# Substitutions in a minibinder for the citrate lyase acyl carrier protein

Our target was the gamma subunit of citrate lyase from Bacillota, the enzyme's acyl carrier protein. The site was a mostly helical surface where small side chains lay among charged ones, with a serine-bearing loop alongside.

Target sequence: MEIKKKATAGTLESSDIFVQVEPNDNGIEINLTSIVYNQFGEDIERTVREVLSEFDVKRVKIQLKDRGAVECAIRARIETALRRAEGME

The starting minibinder, 68 residues long: SLAARKARWAKQFRQLLKARYPEFVDEFDAYVASGDAAKGQALRDKLAPKMLPGELAGFDYNLRVMQQ

Predicted starting complex, target first:
Amino acid sequence: MEIKKKATAGTLESSDIFVQVEPNDNGIEINLTSIVYNQFGEDIERTVREVLSEFDVKRVKIQLKDRGAVECAIRARIETALRRAEGME
Amino acid sequence: SLAARKARWAKQFRQLLKARYPEFVDEFDAYVASGDAAKGQALRDKLAPKMLPGELAGFDYNLRVMQQ
Repeated sequence: MEIKKKATAGTLESSDIFVQVEPNDNGIEINLTSIVYNQFGEDIERTVREVLSEFDVKRVKIQLKDRGAVECAIRARIETALRRAEGME
Repeated sequence: SLAARKARWAKQFRQLLKARYPEFVDEFDAYVASGDAAKGQALRDKLAPKMLPGELAGFDYNLRVMQQ
């Protein structure tokens, strides 16, 4: 999957995660902010990398602002953002 | 594996239900055990007016994966 444009998914609401993706020529850049970063930051980042691998994304800048989302919500928001960014132009 | 991921995600969501929506735990367990899409949709319809957006997005992801 190629990231062709900026896209977002999710919200900044409690129990959600806000995801922004955009093209990046320098490979994968992950910027994570989480209200539970000290406890789960590594787990969340691993989840991000798993989803990127599942969609064969090799070049992306992804920014995530987590407000305590469960893992399946995190996966859902990343997938939606990636699919929105795959749009043709 | 797909089976291991389904089990992990169902367990995580069940913990959310037990903590915040305990009246739906039994119905969720019945859905997971059966794999019945109609049971999943019926539960989704009951949860949608009660859940936060991120929680519902996680539930919808779980429904889709469970139907694979």

At the outset, the binder's first helix made salt bridges from Arg5 to target Glu54 and from Arg8 to target Glu71, with binder Trp9, Gln12 and Leu16 also in contact. The fourth helix laid Tyr61 against the target and paired Arg64 with target Glu79, while binder Leu52, Pro53 and Glu55 met the target's loop.

Nothing here was measured: the structures were predicted, and each effect on binding reflects a model's assessment of the interface. Each step made a substitution in the best design so far, the incumbent, and was judged against it.

## Step 1: Gln12Tyr

We began in the first helix, where tyrosine replaced a glutamine that lay against target Glu71 and hydrogen-bonded to it. The variant was less likely to bind, by the model, and was dropped. It could not be placed reliably on the target, so its contacts were unknown. A rigid ring may have been unable to reproduce the amide's hydrogen bond.

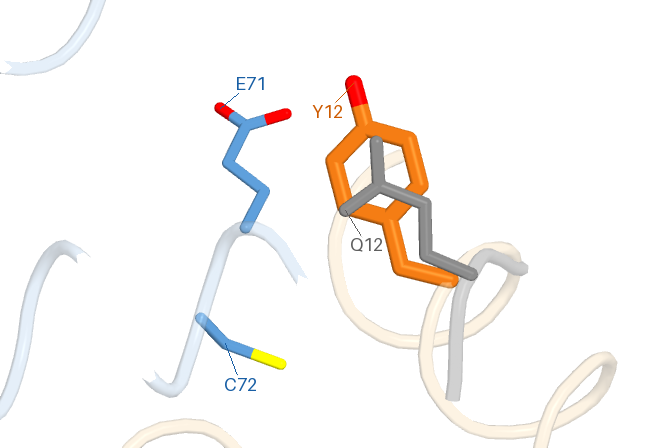
Gln12Tyr overlaid on the incumbent's pose, with the old side chain in gray, the new one in orange, and target Glu71 and Cys72 in blue. Throughout, dashed lines are the polar contacts of just the one model drawn; the text follows the consensus of the predictions, so the two can differ.

## Step 2: Leu52Tyr

Binder Leu52, in the loop before the fourth helix, rested on target Ser14. Tyrosine here left predicted stability about the same, and the starting design stayed. The ring lay against target Ser15 instead, perhaps an even trade between neighboring serines.

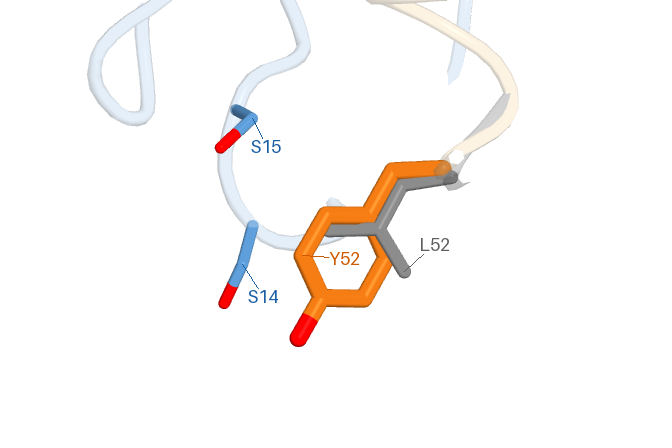
Leu52Tyr beside target Ser14 and Ser15.

## Step 3: Trp9Phe

In the binder's first helix, Trp9 donated a hydrogen bond to target Glu71 and leaned on target Arg75. Exchanging it for phenylalanine was predicted to stabilize the complex greatly, and this variant became the incumbent.

Phe9 kept the contact with target Arg75 and added target Cys72. The hydrogen bond was gone, as was the contact between binder Pro53 and target Glu13. The smaller ring probably fitted this patch well enough to outweigh both losses, a reminder that a modelled hydrogen bond is not always worth preserving.

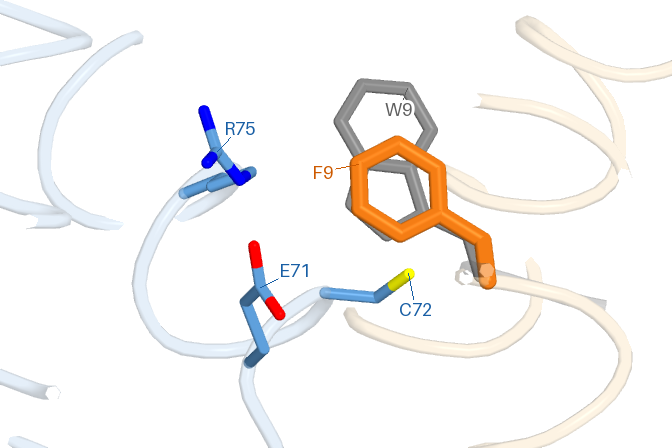
Trp9Phe with target Glu71, Cys72 and Arg75.

## Step 4: Gly54Lys

Next, lysine replaced binder Gly54, which sat early in the fourth helix and grazed target Ser15, Asp16, Ala73 and Arg77. By the model, binding became far less likely, so glycine was retained. No dependable bound arrangement emerged. With the target already so close to the backbone, there was probably no room for a long side chain.

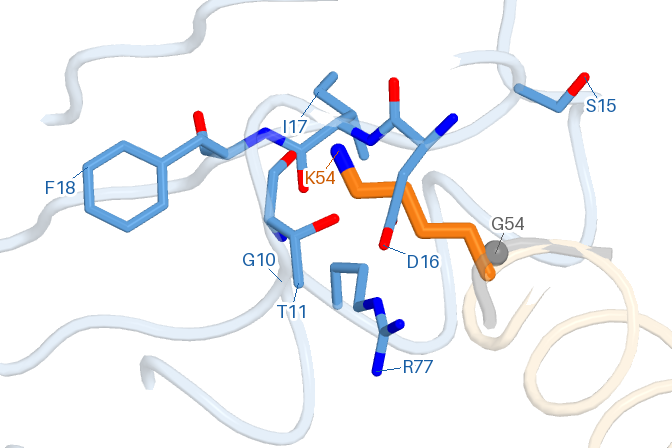
Gly54Lys overlaid on the incumbent's pose, among target Gly10, Thr11, Ser15, Asp16, Ile17, Phe18 and Arg77.

## Step 5: Arg5Lys

Arg5, in the binder's first helix, formed a salt bridge with target Glu54 while lying near the like charge of target Arg75. With lysine there, the model found binding about as likely as before, and the incumbent stood. Lys5 preserved the bridge, suggesting that either positive side chain could serve.

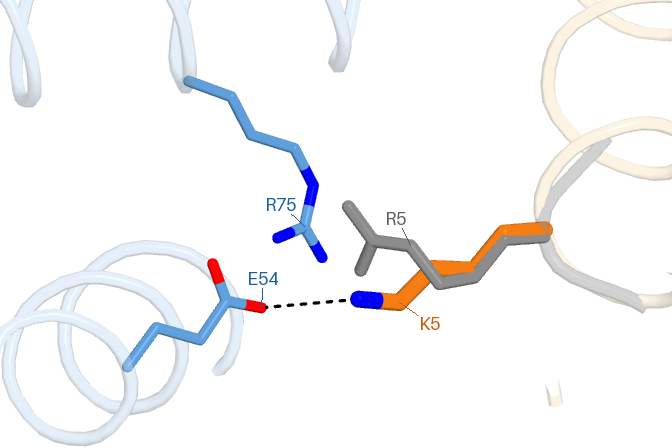
Arg5Lys near target Glu54 and Arg75.

## Step 6: Tyr61Arg

From the binder's fourth helix, Tyr61 covered target Cys72, Arg75 and Ala76. Arginine in its place was predicted to destabilize the complex severely and was not kept. The model gave no trustworthy placement. Plausibly, a flexible, charged chain could not cover these residues as a flat ring did, and target Arg75 may also have repelled it.

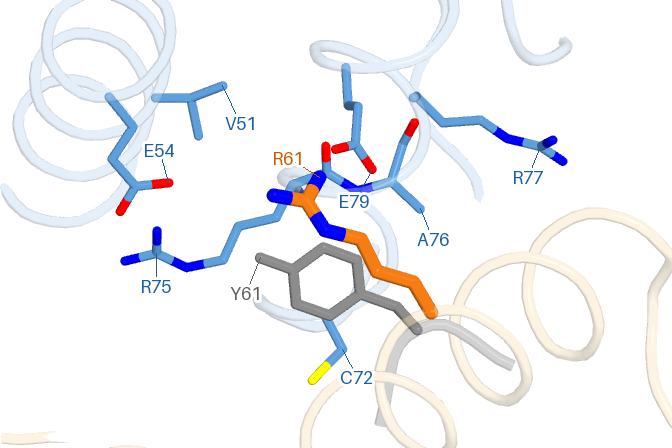
Tyr61Arg overlaid on the incumbent's pose, with target Val51, Glu54, Cys72, Arg75, Ala76, Arg77 and Glu79.

## Step 7: Leu52Tyr

Tyrosine again replaced the binder's loop leucine, which still rested on target Ser14, now in the design carrying Phe9. The model judged this variant less likely to bind, and leucine stayed. Tyr52 met target Ser15 just as in step 2, so the contacts did not explain the different result. A substitution that is neutral in one background need not be neutral in another.

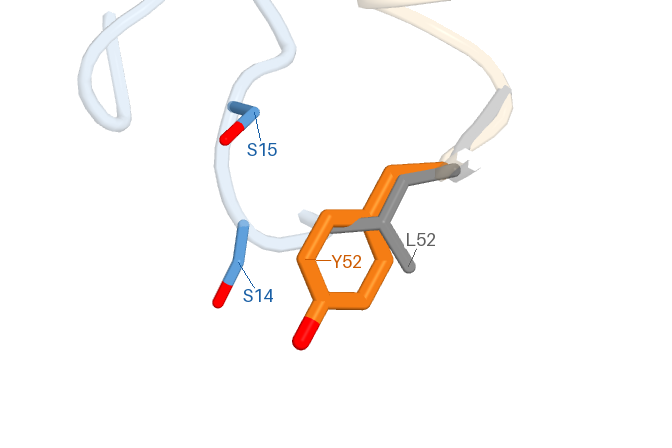
Leu52Tyr next to target Ser14 and Ser15.

## Step 8: Tyr61His

Histidine took the place of binder Tyr61, the ring lying across target Cys72, Arg75 and Ala76. A large destabilization was predicted, leaving the incumbent unchanged. The binding geometry was uncertain, but aromatic character alone seemed insufficient: histidine's ring is smaller and more polar.

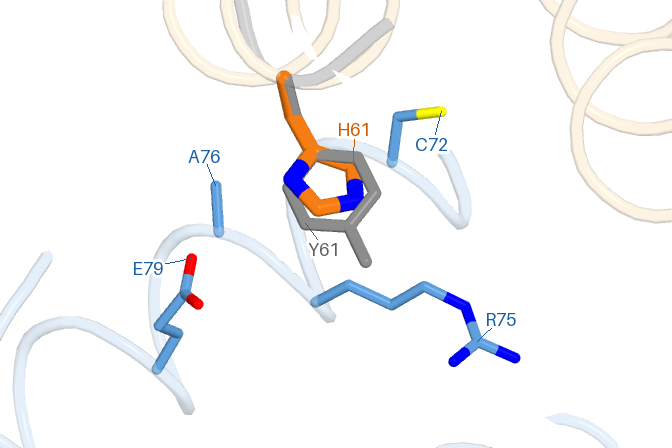
Tyr61His overlaid on the incumbent's pose, with target Cys72, Arg75, Ala76 and Glu79.

## Step 9: Tyr61Gln

The same tyrosine, with its contacts to target Cys72, Arg75 and Ala76, was changed to glutamine. This design was far less likely to bind, by the model, and was set aside. Its contacts could not be assigned with confidence. Glutamine can form hydrogen bonds, as tyrosine can, but it lacks the broad face that this patch appeared to favor.

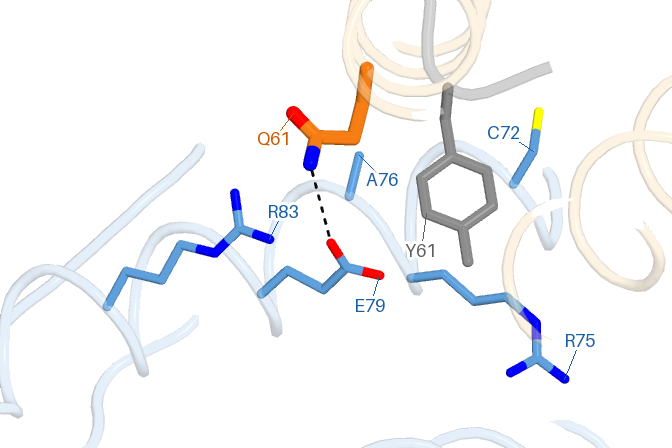
Tyr61Gln with target Cys72, Arg75, Ala76, Glu79 and Arg83.

## Step 10: Gln12Asn

Back in the first helix, binder Gln12, hydrogen-bonded to target Glu71, was shortened to asparagine. The prediction was a strongly destabilized complex, so glutamine remained. The model settled on no reliable pose. Asparagine carries the same amide on a chain one carbon shorter, which may have left the glutamate out of reach.

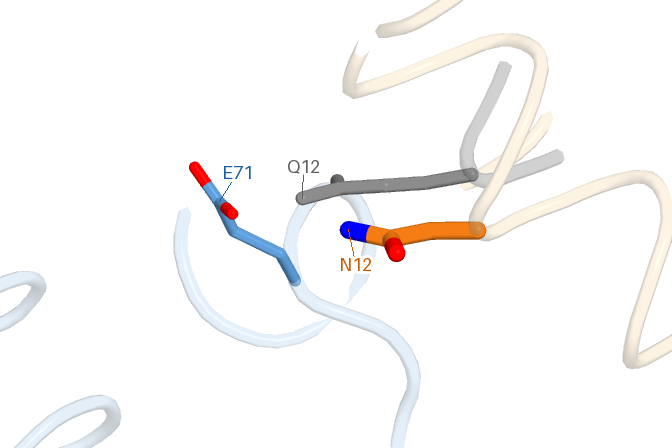
Gln12Asn beside target Glu71.

## Step 11: Phe13Met

The next residue in that helix, Phe13, had no consistent contact with the target. Methionine there made the design more likely to bind, by the model, and joined Phe9 in the incumbent. Met13 had no lasting target contact either, so the contacts offered no explanation. Its flexibility might have adjusted the binder's own packing.

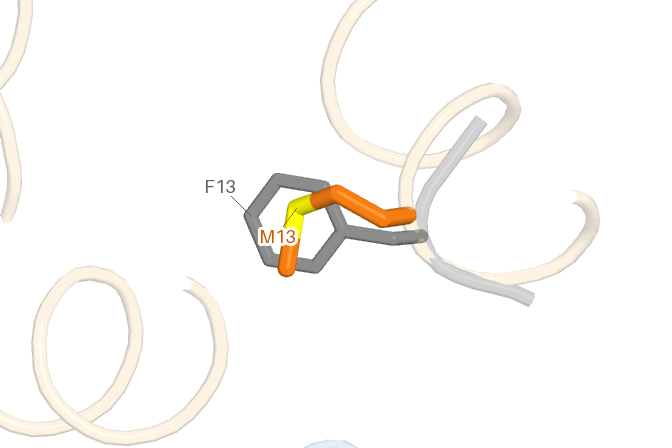
Phe13Met, with no target residue close enough to be drawn.

## Step 12: Leu52Glu

Glutamate was put in place of binder Leu52, the loop residue nestled against target Ser14. It was predicted to destabilize the complex sharply and was discarded. Glu52 only brushed that serine. A carboxylate is costly to remove from water, and it presumably made a poor stand-in for leucine's nonpolar packing.

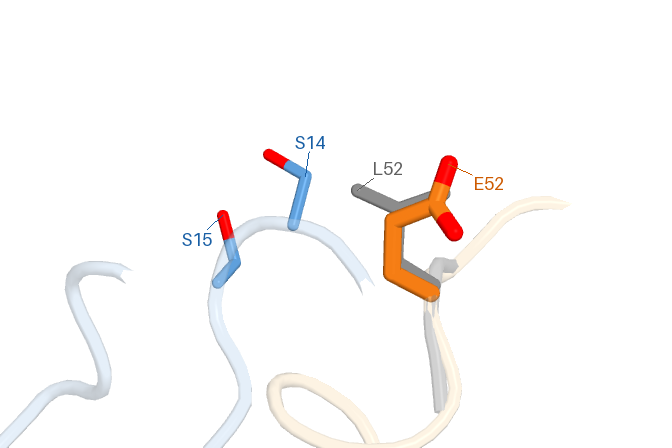
Leu52Glu with target Ser14 and Ser15.

## Step 13: Tyr61Asn

Here binder Tyr61, seated on target Cys72, Arg75 and Ala76, became asparagine. The model rated binding far less likely, and tyrosine was kept. No credible placement was found. Like arginine, histidine and glutamine, asparagine lacks a six-membered carbon ring, and losing that packing surface could account for all four results.

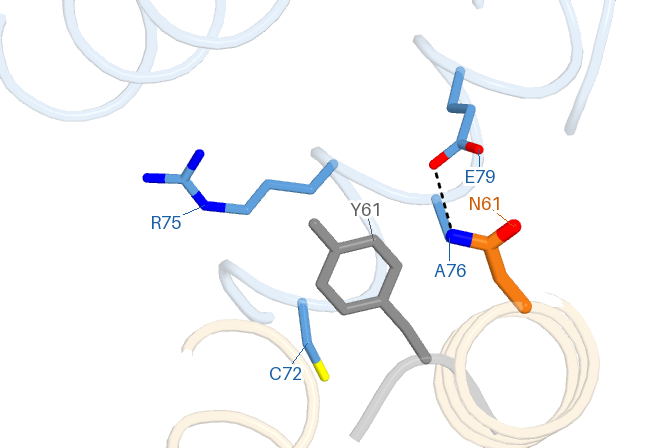
Tyr61Asn with target Cys72, Arg75, Ala76 and Glu79.

## Step 14: Glu55Pro

Near the start of the binder's fourth helix, Glu55 was by now in only light contact with target Ser15. Substituting proline destabilized the predicted complex, and the incumbent held. Pro55 sat more closely against that serine, but binder Phe9 lost a contact it had been making with target Glu71. The rigid proline may have shifted the binder, improving the local fit at a cost elsewhere.

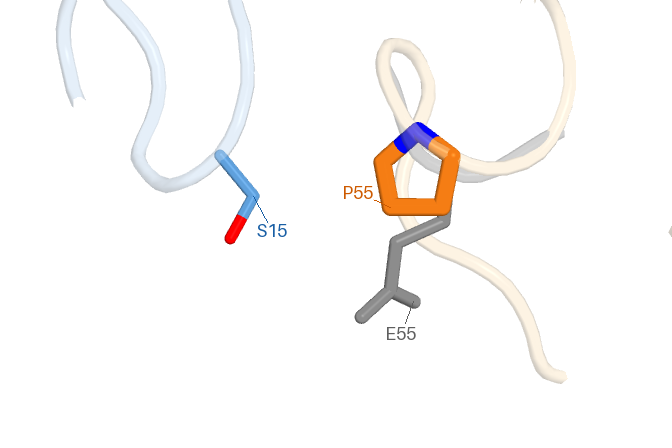
Glu55Pro beside target Ser15.

## Step 15: Asn62Gly

Farther along that helix, binder Asn62, which just reached target Cys72, was replaced by glycine. Binding was much less likely, by the model, and the substitution went no further. Gly62 made no consistent target contact, and binder Phe9 came away from target Glu71 and Arg75. Glycine tends to loosen helices, which could have unsettled the surrounding interface.

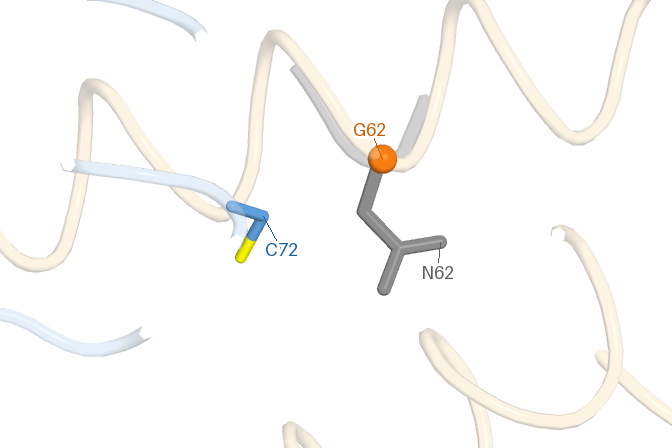
Asn62Gly near target Cys72.

## Step 16: Asn62Phe

The same asparagine, at the fringe of target Cys72, was then exchanged for phenylalanine. This was predicted to stabilize the complex, and the incumbent now carried Phe9, Met13 and Phe62. The new ring also only skimmed the cysteine, so added contacts did not account for the gain. Phenylalanine generally suits a helix better than asparagine, and glycine suits it worse, so support for the helix was one possible reason.

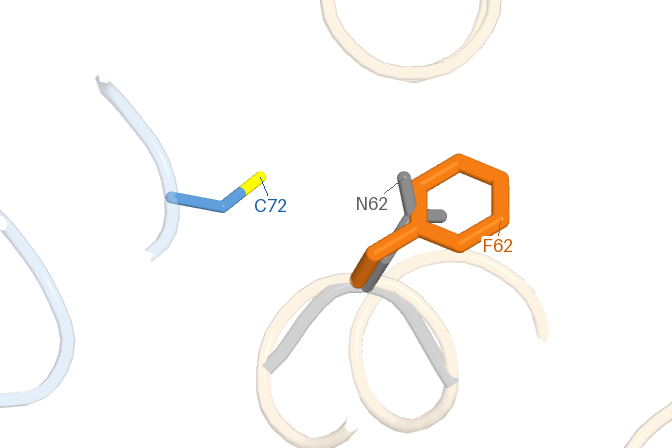
Asn62Phe near target Cys72.

## Step 17: Leu16Met

In the incumbent's first helix, Leu16 made glancing contact with target Val70. Methionine brought no appreciable change in predicted stability and was not adopted. Met16 did lie more fully against the valine, but apparently either nonpolar side chain was adequate.

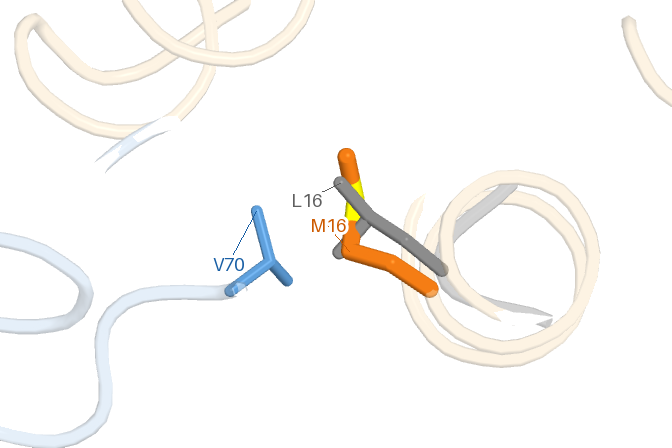
Leu16Met beside target Val70.

## Step 18: Gln12Pro

Proline replaced binder Gln12, the hydrogen-bond partner of target Glu71. By the model, the result was less likely to bind, so glutamine stayed. Pro12 lost the hydrogen bond and merely grazed target Val70. Elsewhere, binder Arg8 gained a salt bridge to target Glu50, and binder Leu16 settled onto target Val70. These gains seemingly could not repay the loss of a well-placed amide, and proline may also have strained the helix.

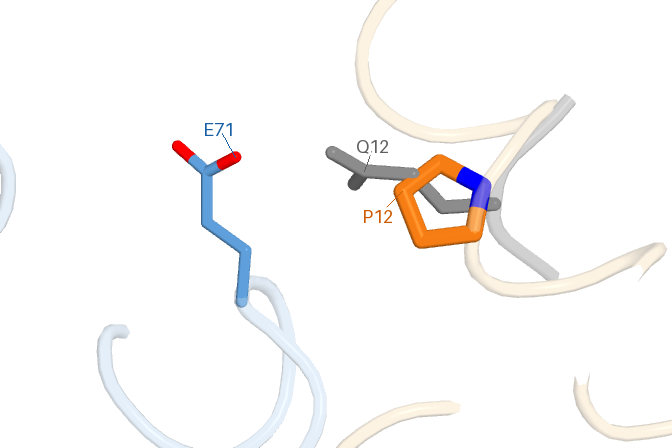
Gln12Pro with target Glu71.

## Step 19: Arg20Lys

Arg20, late in the binder's first helix, had no persistent partner on the target. The lysine variant was about equally likely to bind, by the model, and the incumbent was retained. Lys20 lightly touched target Ser15, while a backbone hydrogen bond between binder Pro53 and target Arg77 disappeared. These changes were perhaps minor, or offset each other.

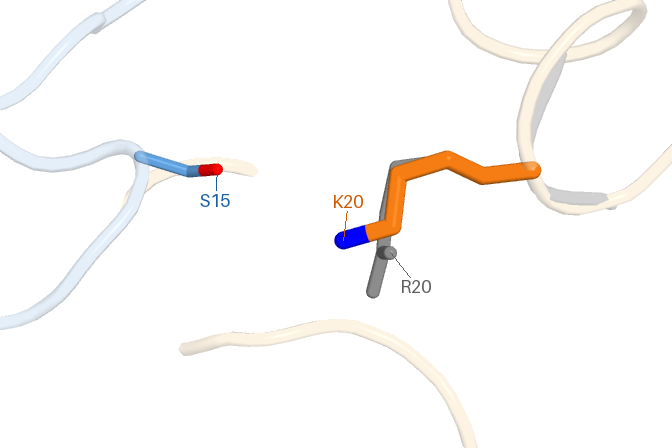
Arg20Lys near target Ser15.

## The final design: Trp9Phe/Phe13Met/Asn62Phe

The best design overall was the incumbent from step 16. By the model, it was far more likely to bind than the starting design, and its interface was predicted with confidence.

Final sequence: SLAARKARFAKQMRQLLKARYPEFVDEFDAYVASGDAAKGQALRDKLAPKMLPGELAGFDYFLRVMQQ

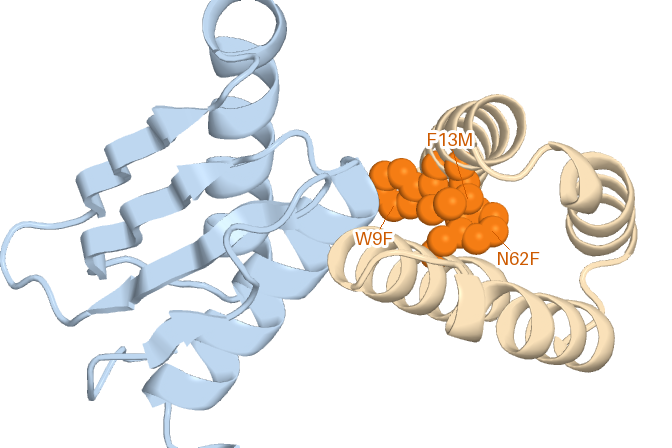
The whole final complex, with the target in pale blue, the binder in pale orange and the Trp9Phe/Phe13Met/Asn62Phe side chains as orange spheres.

So what did this target want from a binder? Above all, the predictions favored aromatic rings over the patch around target Cys72 and Arg75. At binder position 9, phenylalanine was much preferred to tryptophan. At binder position 61, tyrosine, which also covered target Ala76, far outdid every polar or charged replacement tried.

Around those rings, the favored design met the target's glutamates with polar partners. Binder Gln12 hydrogen-bonded to target Glu71 and was preferred to tyrosine, asparagine and proline. Binder Arg5, Arg8 and Arg64 paired with target Glu54, Glu71 and Glu79, respectively. Of these arginines only Arg5 was varied, and lysine served about as well. At the target's loop, binder Leu52 and Glu55 rested on target Ser14 and Ser15, while binder Pro53 made its backbone hydrogen bond to target Arg77.

The predictions also favored methionine at binder position 13 and phenylalanine at 62, despite little or no target contact. They argued against glutamate at binder position 52, and against tyrosine there once Phe9 was present. In the fourth helix, they disfavored proline at 55, glycine at 62, and lysine in place of the glycine at 54, where the close approach of the target seemed to call for the smallest residue.